The binder covers a largely hydrophobic face of beta strands, together with the loops around it, on a DUF3427 domain-containing protein from the Bacteroidota/Chlorobiota group. All structures and binding effects described here come from computation, not measurement.

Target sequence: MAENKELNTELLFIDLIKSEQNFSPTTMYNDYAIREDLFHWQSQNAARPDTGKGLSYIRHQEDGKHILLFIREQKKDEFGNTMGYVFIGEGNFQKSTGSKPMNIQWALAEPLPHYLWNASAKLALG

Starting binder, a 63-residue minibinder with three helices: SERELREEFKRVAASFIRMYKNGKISLHELRELVAGAASDYSARSTATPQQIGDAFDEAQARV

Co-folded model of the target and the binder:
């Protein structure tokens, strides 16, 4: 039936630059691109790999759950205007480490736009 | 208030989710609409990216 579409989706919103906080080396490394098609994301503080949302990230393909990544470089541009989020693709779980929070690598079917990759690479090099 | 802005976003998101489930918009259109609503909510509030994601999850649960 046309009205029975299921969504079963979680949206991850990500600011590459944490402009709402004082930056430190440790806060700059929470969310970043490892490669153009591999993105590191730090979960909620409560997420753990053996239950709840954390387990659902690991099992998302088995559960039919879609993880959608929306990224922006930062909240405010240099003129003070709020930047918009861009959908960069569906994330596919590759691996995780840690608990409360988890550190997860999401594979992307299509590479990040160059300007976001460049922004993430600059933050990683410091 | 921050509470009112959060409820506004959730109400708007739920509306988009219902439109998707009813076949009135595509998943692509849903993504674009939610990206816009999330960006607007972020601009008008102190919500963090994670709080925006949490609000969307709550909106999805309503539908």
């Amino acid at each position: 039936m046309a009205e029975n579409k299921e969504l079963n989706t979680e949206l991850l919103f990500i600011d590459l630059i944490k402009s709402e906080q004082n930056f430190s080396p440790t806060t700059m490394y929470n969310d970043y691109a490892i490669r153009e098609d591999l993105f590191h994301w730090q979960s909620q503080n409560a997420a753990r790999p053996d239950t709840g949302k954390g387990l659902s990230y690991i099992r998302h393909q088995e559960d039919g759950k879609h993880i959608l990544l929306f990224i922006r470089e930062q909240k405010k541009d240099e003129f003070g205007n709020t930047m918009g989020y861009v959908f960069i693709g569906e994330g596919n779980f590759q691996k995780s480490t840690g608990s409360k929070p988890m550190n997860i690598q999401w594979a992307l079917a299509e590479p990040l736009p160059h300007y976001l990759w460049n922004a993430s690479a600059k933050l990683a090099l410091g | 208030s921050e509470r009112e802005l959060r409820e506004e976003f959730k109400r708007v998101a739920a509306s988009f989710i219902r439109m998707y489930k009813n076949g009135k918009i595509s998943l692509h259109e849903l993504r674009e609409l939610v990206a816009g609503a999330a960006s607007d909510y972020s601009a008008r509030s102190t919500a963090t990216p994670q709080q925006i994601g949490d609000a969307f999850d709550e909106a999805q649960a309503r539908v």

Every substitution is in the binder. Each mutant is compared with the parent sequence, meaning the best design so far.

What does p.Leu27Phe do in helix 2, where leucine only grazes the target's Leu7? The predicted effect is neutral, and the parent sequence stays. The ring packs against the target's Leu7 and Leu68, so extra contact does not guarantee a gain.

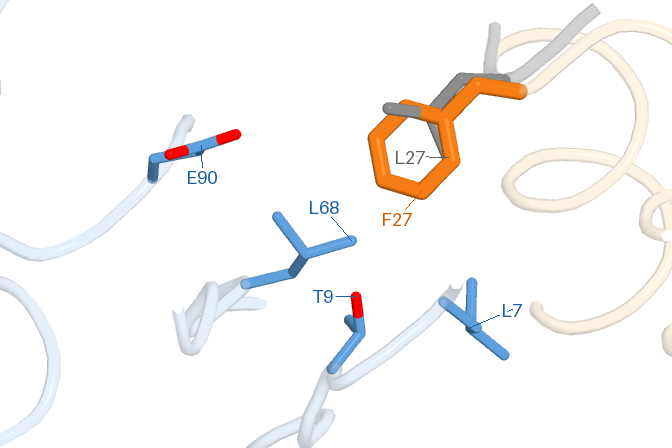
p.Leu27Phe near the target's Leu7 and Leu68, with the old side chain gray, the new one orange and target residues blue. These views use one predicted model apiece and draw its polar contacts as dashes; a bond that most other predictions lack is treated as absent in the text.

How does p.Gly53Leu fare in helix 3, where glycine lightly touches the target's Leu11 and Phe13? The modelled interaction gets much weaker. Leucine packs on both, but the binder shifts, and its Arg31 and Val34 lose contacts while others form. There is probably too little room for this side chain.

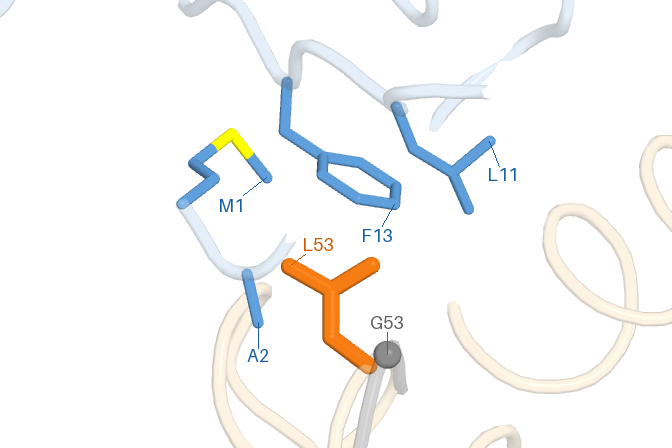
p.Gly53Leu by the target's Leu11 and Phe13, with the old binder laid onto the new pose.

What follows from pairing p.Tyr20Gln with p.Leu27Tyr? Tyr20, in helix 1, rests on the target's Lys5 and Leu7, and Leu27 brushes the same leucine. The pair is predicted to diminish binding. Tyr27 packs on the target's Leu7 and hydrogen-bonds to its Thr9, but Gln20 hardly reaches Leu7. Losing the ring at position 20 is a plausible cause, though untested alone.

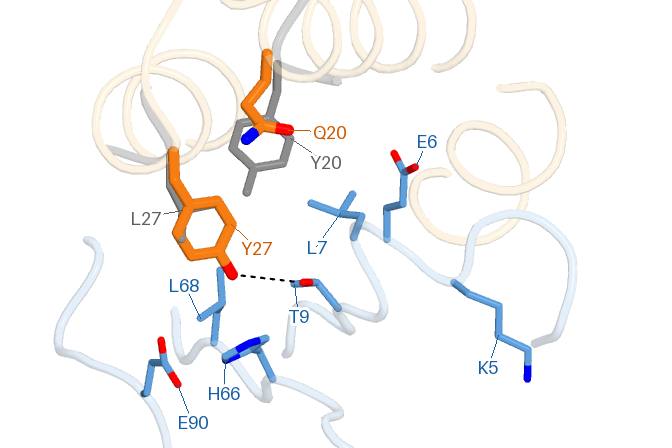
p.Tyr20Gln and p.Leu27Tyr with the target's Lys5, Leu7, Thr9 and Leu68.

What about p.Phe9Tyr, at a helix 1 position with no steady target contact? It is predicted to be helpful, and this mutant becomes the parent sequence. Tyrosine adds a hydroxyl and just brushes the target's Phe13, too faint a contact to explain the gain.

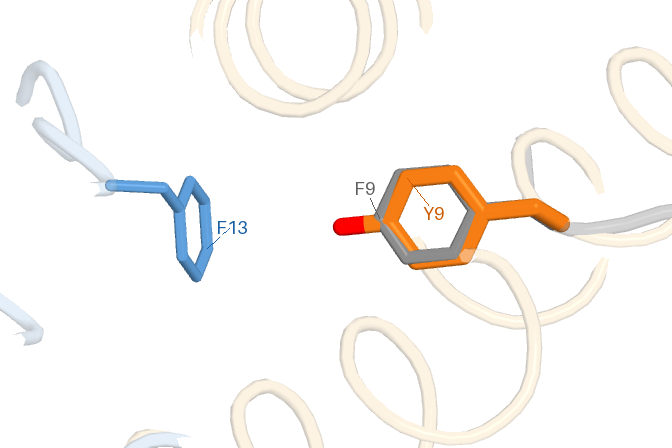
p.Phe9Tyr beside the target's Phe13.

How does p.Leu27Phe behave alongside Tyr9, with the leucine still skimming the target's Leu7? It is predicted to be harmless but no improvement, and is not kept. The ring again lies on the target's Leu7 and Leu68, an edge that seems to accept bulk without rewarding it.

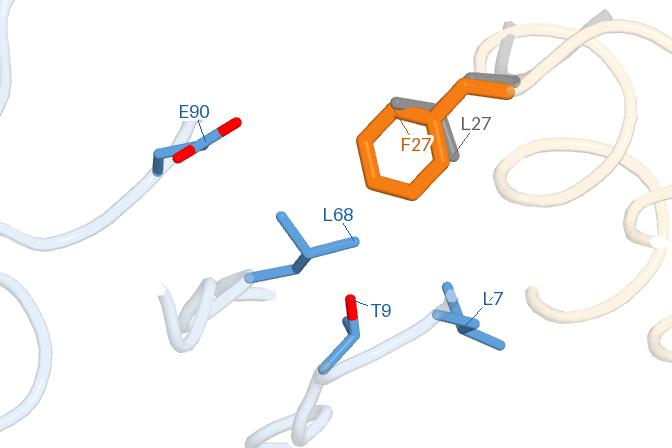
p.Leu27Phe with the target's Leu7, Thr9, Leu68 and Glu90.

What happens with p.Ala43Val, where a helix 2 alanine sits against the target's Thr82? The predicted effect is strongly negative. Valine keeps that contact, while the binder's Gln60 loses its hydrogen bond to the target's Asn8 backbone. A branched side chain may fit poorly here or strain the helix, but the contacts leave the size of the loss unexplained.

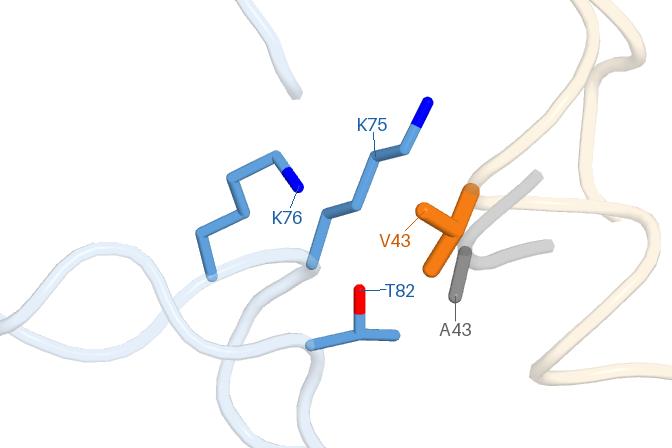
p.Ala43Val near the target's Lys75, Lys76 and Thr82.

How do p.Ala35Tyr and p.Asp57Phe work together? Ala35, in helix 2, packs on the target's Phe70. Asp57, in helix 3, forms a salt bridge with the target's Lys53 and lies against its like-charged Glu10. The combination is predicted to be very harmful. No reliable bound arrangement emerges, so crowding at position 35 and loss of the salt bridge both remain possible causes.

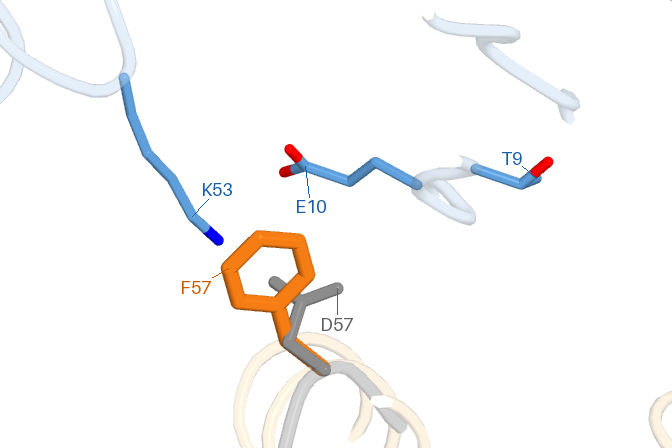
p.Asp57Phe near the target's Glu10 and Lys53, with the mutant laid onto the earlier pose.

What comes of p.Tyr20Glu with p.Ser39Val? The tyrosine lies on the target's Lys5 and Leu7, and the serine, in helix 2, hydrogen-bonds to its Tyr85 backbone. The modelled interaction gets weaker. Glu20 forms a salt bridge with the target's Lys5, and Val39 packs on its Gly84. These apparently cannot make up for the lost ring packing and hydrogen bond.

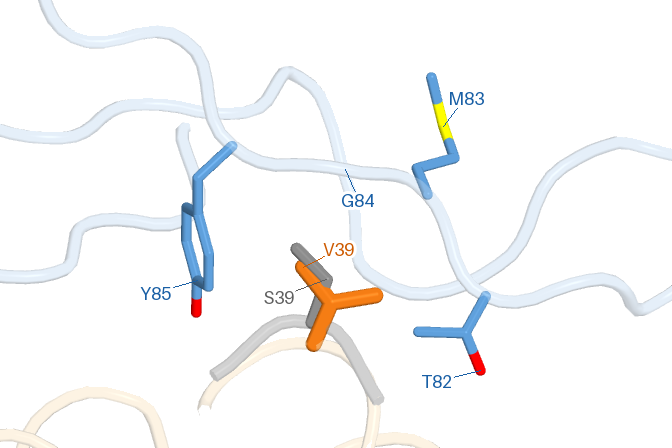
p.Ser39Val by the target's Gly84 and Tyr85.

What is the effect of p.Ser45Ala, in a loop whose backbone hydrogen-bonds to the target's Lys75? It is predicted to diminish binding. The backbone bond survives, so the contacts offer no explanation. The serine hydroxyl may help shape the binder's own loop.

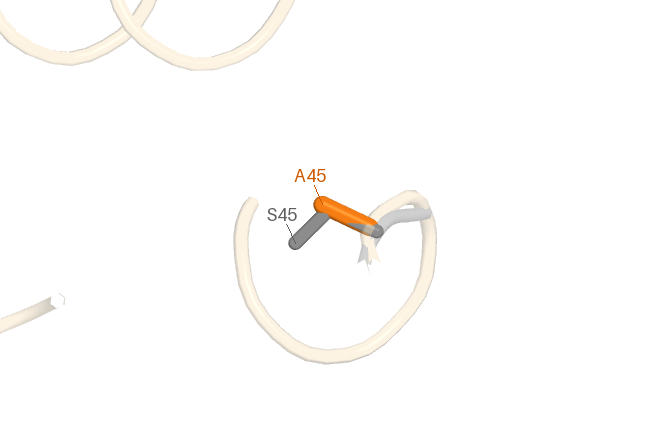
p.Ser45Ala, with no target residue close enough to be drawn.

How does the pair p.Tyr9Leu and p.Gln60Ala perform? Tyr9 grazes the target's Phe13, while Gln60, in helix 3, packs on its Leu7 and hydrogen-bonds to the backbone of its Asn8 and Thr9. The predicted effect is negative. Leu9 makes no steady contact, Ala60 scarcely reaches the target's Leu7, and nearby packing rearranges. Undoing the helpful tyrosine or shortening residue 60 could each be responsible.

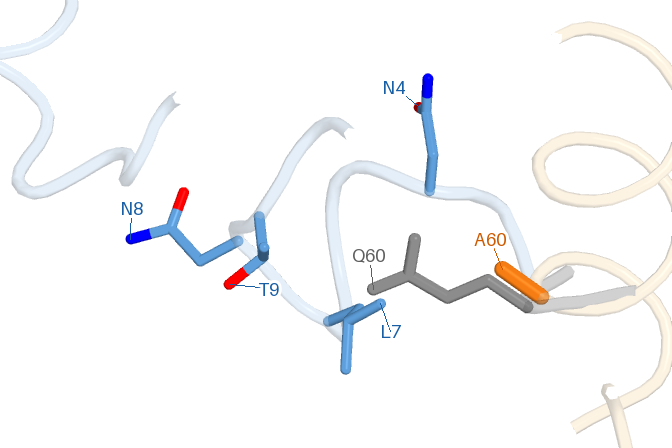
p.Gln60Ala near the target's Leu7, Asn8 and Thr9.

And p.Ser39Asp with p.Ala43Pro? Ser39 bonds to the target's Tyr85 backbone, and Ala43 touches its Thr82. The modelled interaction gets far weaker, with no dependable placement of the binder. Proline tends to disrupt helices, and aspartate cannot normally donate a hydrogen bond as serine can, so either may contribute.

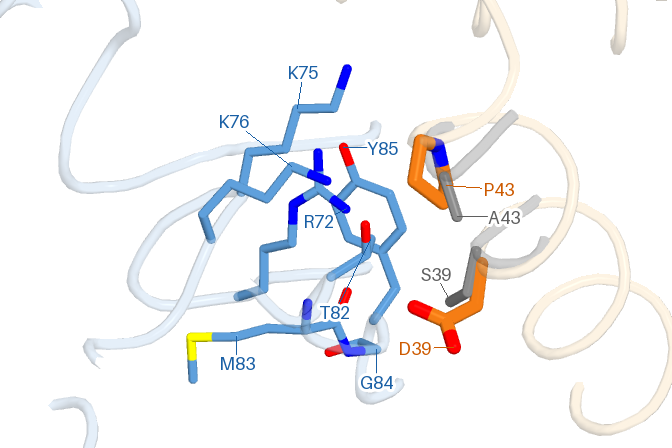
p.Ser39Asp and p.Ala43Pro near the target's Thr82 and Tyr85, with the mutant laid onto the earlier pose.

What results from p.Tyr20Phe plus p.Arg31Gly? Tyr20 covers the target's Lys5 and Leu7, and Arg31, in helix 2, lies across its Leu68, Phe70 and Phe87. Together they are predicted to boost binding, and both join Tyr9 in the parent sequence.

Phe20 preserves the ring contacts, while Gly31 only skims the target's Phe70 and Phe87. The binder's Leu27 now packs on the target's His66 and Leu68, and its His28 on the target's Phe87. Farther along, contacts with the target's Lys75, Asp15 and Gln44 are lost. Removing a long, charged side chain may let helix 2 settle onto the hydrophobic patch, although neither substitution is tested alone.

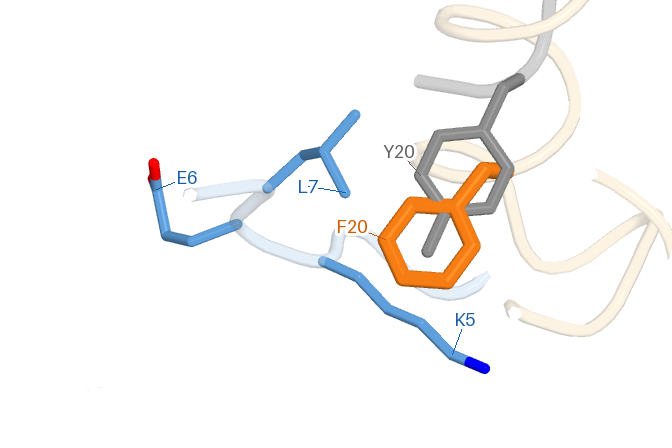
p.Tyr20Phe with the target's Lys5, Glu6 and Leu7.

Where does combining p.Ile52Val and p.Gln60His lead? Ile52, in helix 3, rests on the target's Phe13, and Gln60 packs on its Leu7 and hydrogen-bonds to its Thr9. Predicted binding is about the same, so the parent sequence stands. Both replacements keep the packing, and His60 drops the hydrogen bonding, which suggests that packing matters more here.

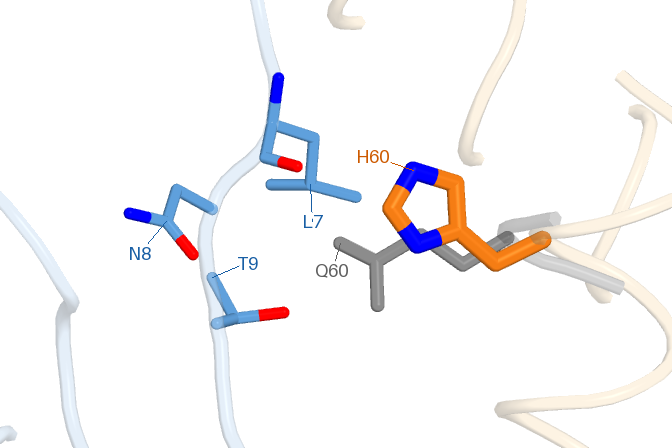
p.Gln60His beside the target's Leu7, Asn8 and Thr9.

What do p.Asn22His and p.Leu27Asn do? Asn22, in helix 1, shares a backbone hydrogen bond with the target's Glu3, and Leu27 packs on its His66 and Leu68. This mutant is predicted to be harmful. His22 only brushes the target's N-terminal loop, Asn27 keeps just the His66 contact, and the binder's Gln60 loses a bond to the target's Thr9. A polar residue probably suits the target's Leu68 poorly, though the lost backbone bond may matter too.

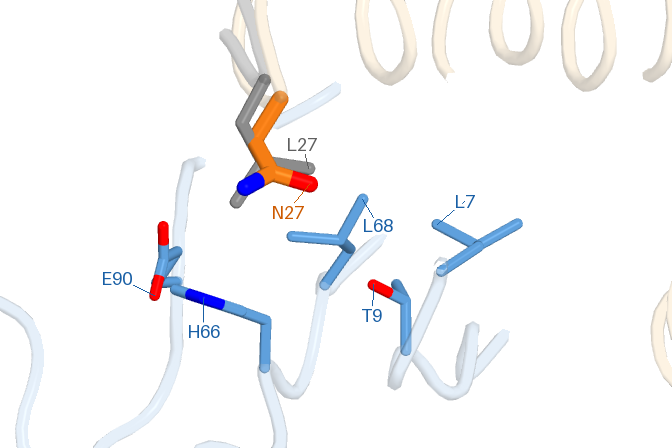
p.Leu27Asn near the target's His66 and Leu68.

How does p.Gly31Ala turn out, where glycine lightly meets the target's Phe70 and Phe87? The modelled interaction is essentially unchanged, and glycine stays. The methyl packs on both rings, but the binder's Glu32 and Val34 lose their hold on those rings, so the changes may cancel.

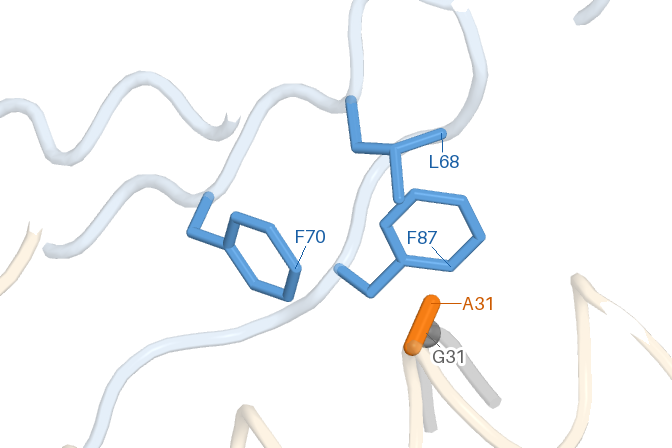
p.Gly31Ala with the target's Leu68, Phe70 and Phe87.

What happens when p.Ile52Ser accompanies p.Asp57Ser? Ile52 packs on the target's Phe13, and Asp57 pairs with its Lys53. The predicted effect is negative. Neither serine makes steady contact, and the binder shifts, moving its Phe20 from the target's Lys5 and Leu7 to His66. Losing both hydrophobic packing and a salt bridge probably leaves helix 3 poorly anchored.

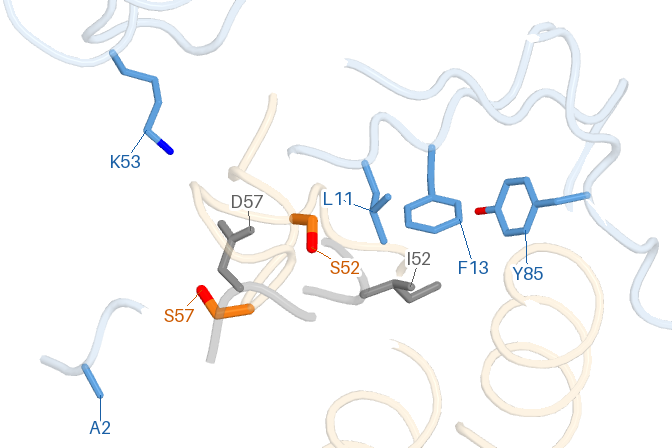
p.Ile52Ser and p.Asp57Ser with the target's Leu11, Phe13 and Lys53.

How does p.Gly31Ala fare with p.Gln60Leu? Gly31 skims the target's Phe70 and Phe87, while Gln60 lies on its Leu7 and bonds to its Thr9. The pair is predicted to be harmless, without displacing the parent sequence. Ala31 packs on both rings and Leu60 on the target's Leu7, though the binder's Leu30 and Val34 lose some packing. The hydrogen bonds at position 60 again appear dispensable.

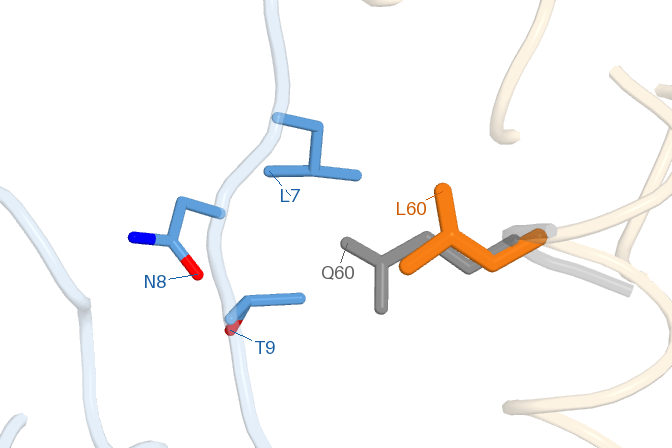
p.Gln60Leu by the target's Leu7, Asn8 and Thr9.

The best design overall carries p.Phe9Tyr, p.Tyr20Phe and p.Arg31Gly. It is predicted to bind better than the starting design, with a confidently modelled interface.

Its sequence: SERELREEYKRVAASFIRMFKNGKISLHELGELVAGAASDYSARSTATPQQIGDAFDEAQARV

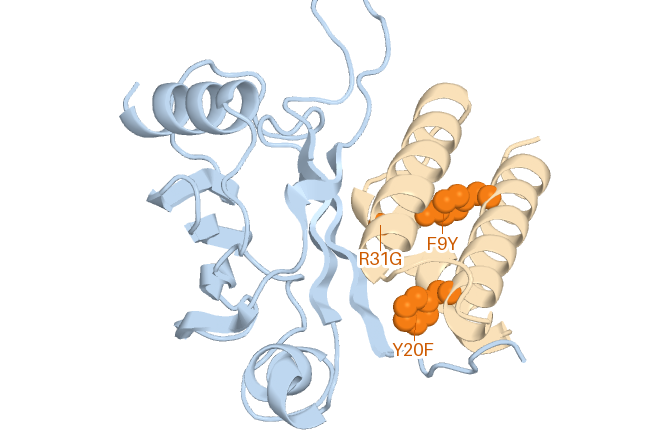
The whole final complex, with the target pale blue, the binder pale orange and side chains that differ from the start as orange spheres.

For this target, the predictions favor close hydrophobic packing across the strands. The binder's Ile17, Phe20, Leu30 and Gln60 surround the target's Leu7. Its Val34, Ala38, Pro49, Ile52 and Phe56 cover the target's Leu11 and Phe13, and its Leu27, His28, Val34 and Ala35 cover the patch of Leu68, Phe70 and Phe87. At the rim, the binder's Ser39, Ser42 and Asp57 make polar links to the target's Tyr85 backbone, Arg72 and Lys53.

Within the binder, the predictions favor tyrosine at 9, an aromatic ring at 20, hydrophobic residues at 27 and 52, glycine or alanine at 31, and a side chain at 60 long enough to pack on the target's Leu7. Several of these preferences rest on paired substitutions and remain tentative. The predictions argue most strongly against enlarging Gly53 or Ala43. They also argue for keeping Ser45 and, less certainly, for leaving Ala35, Ser39 and Asp57 alone.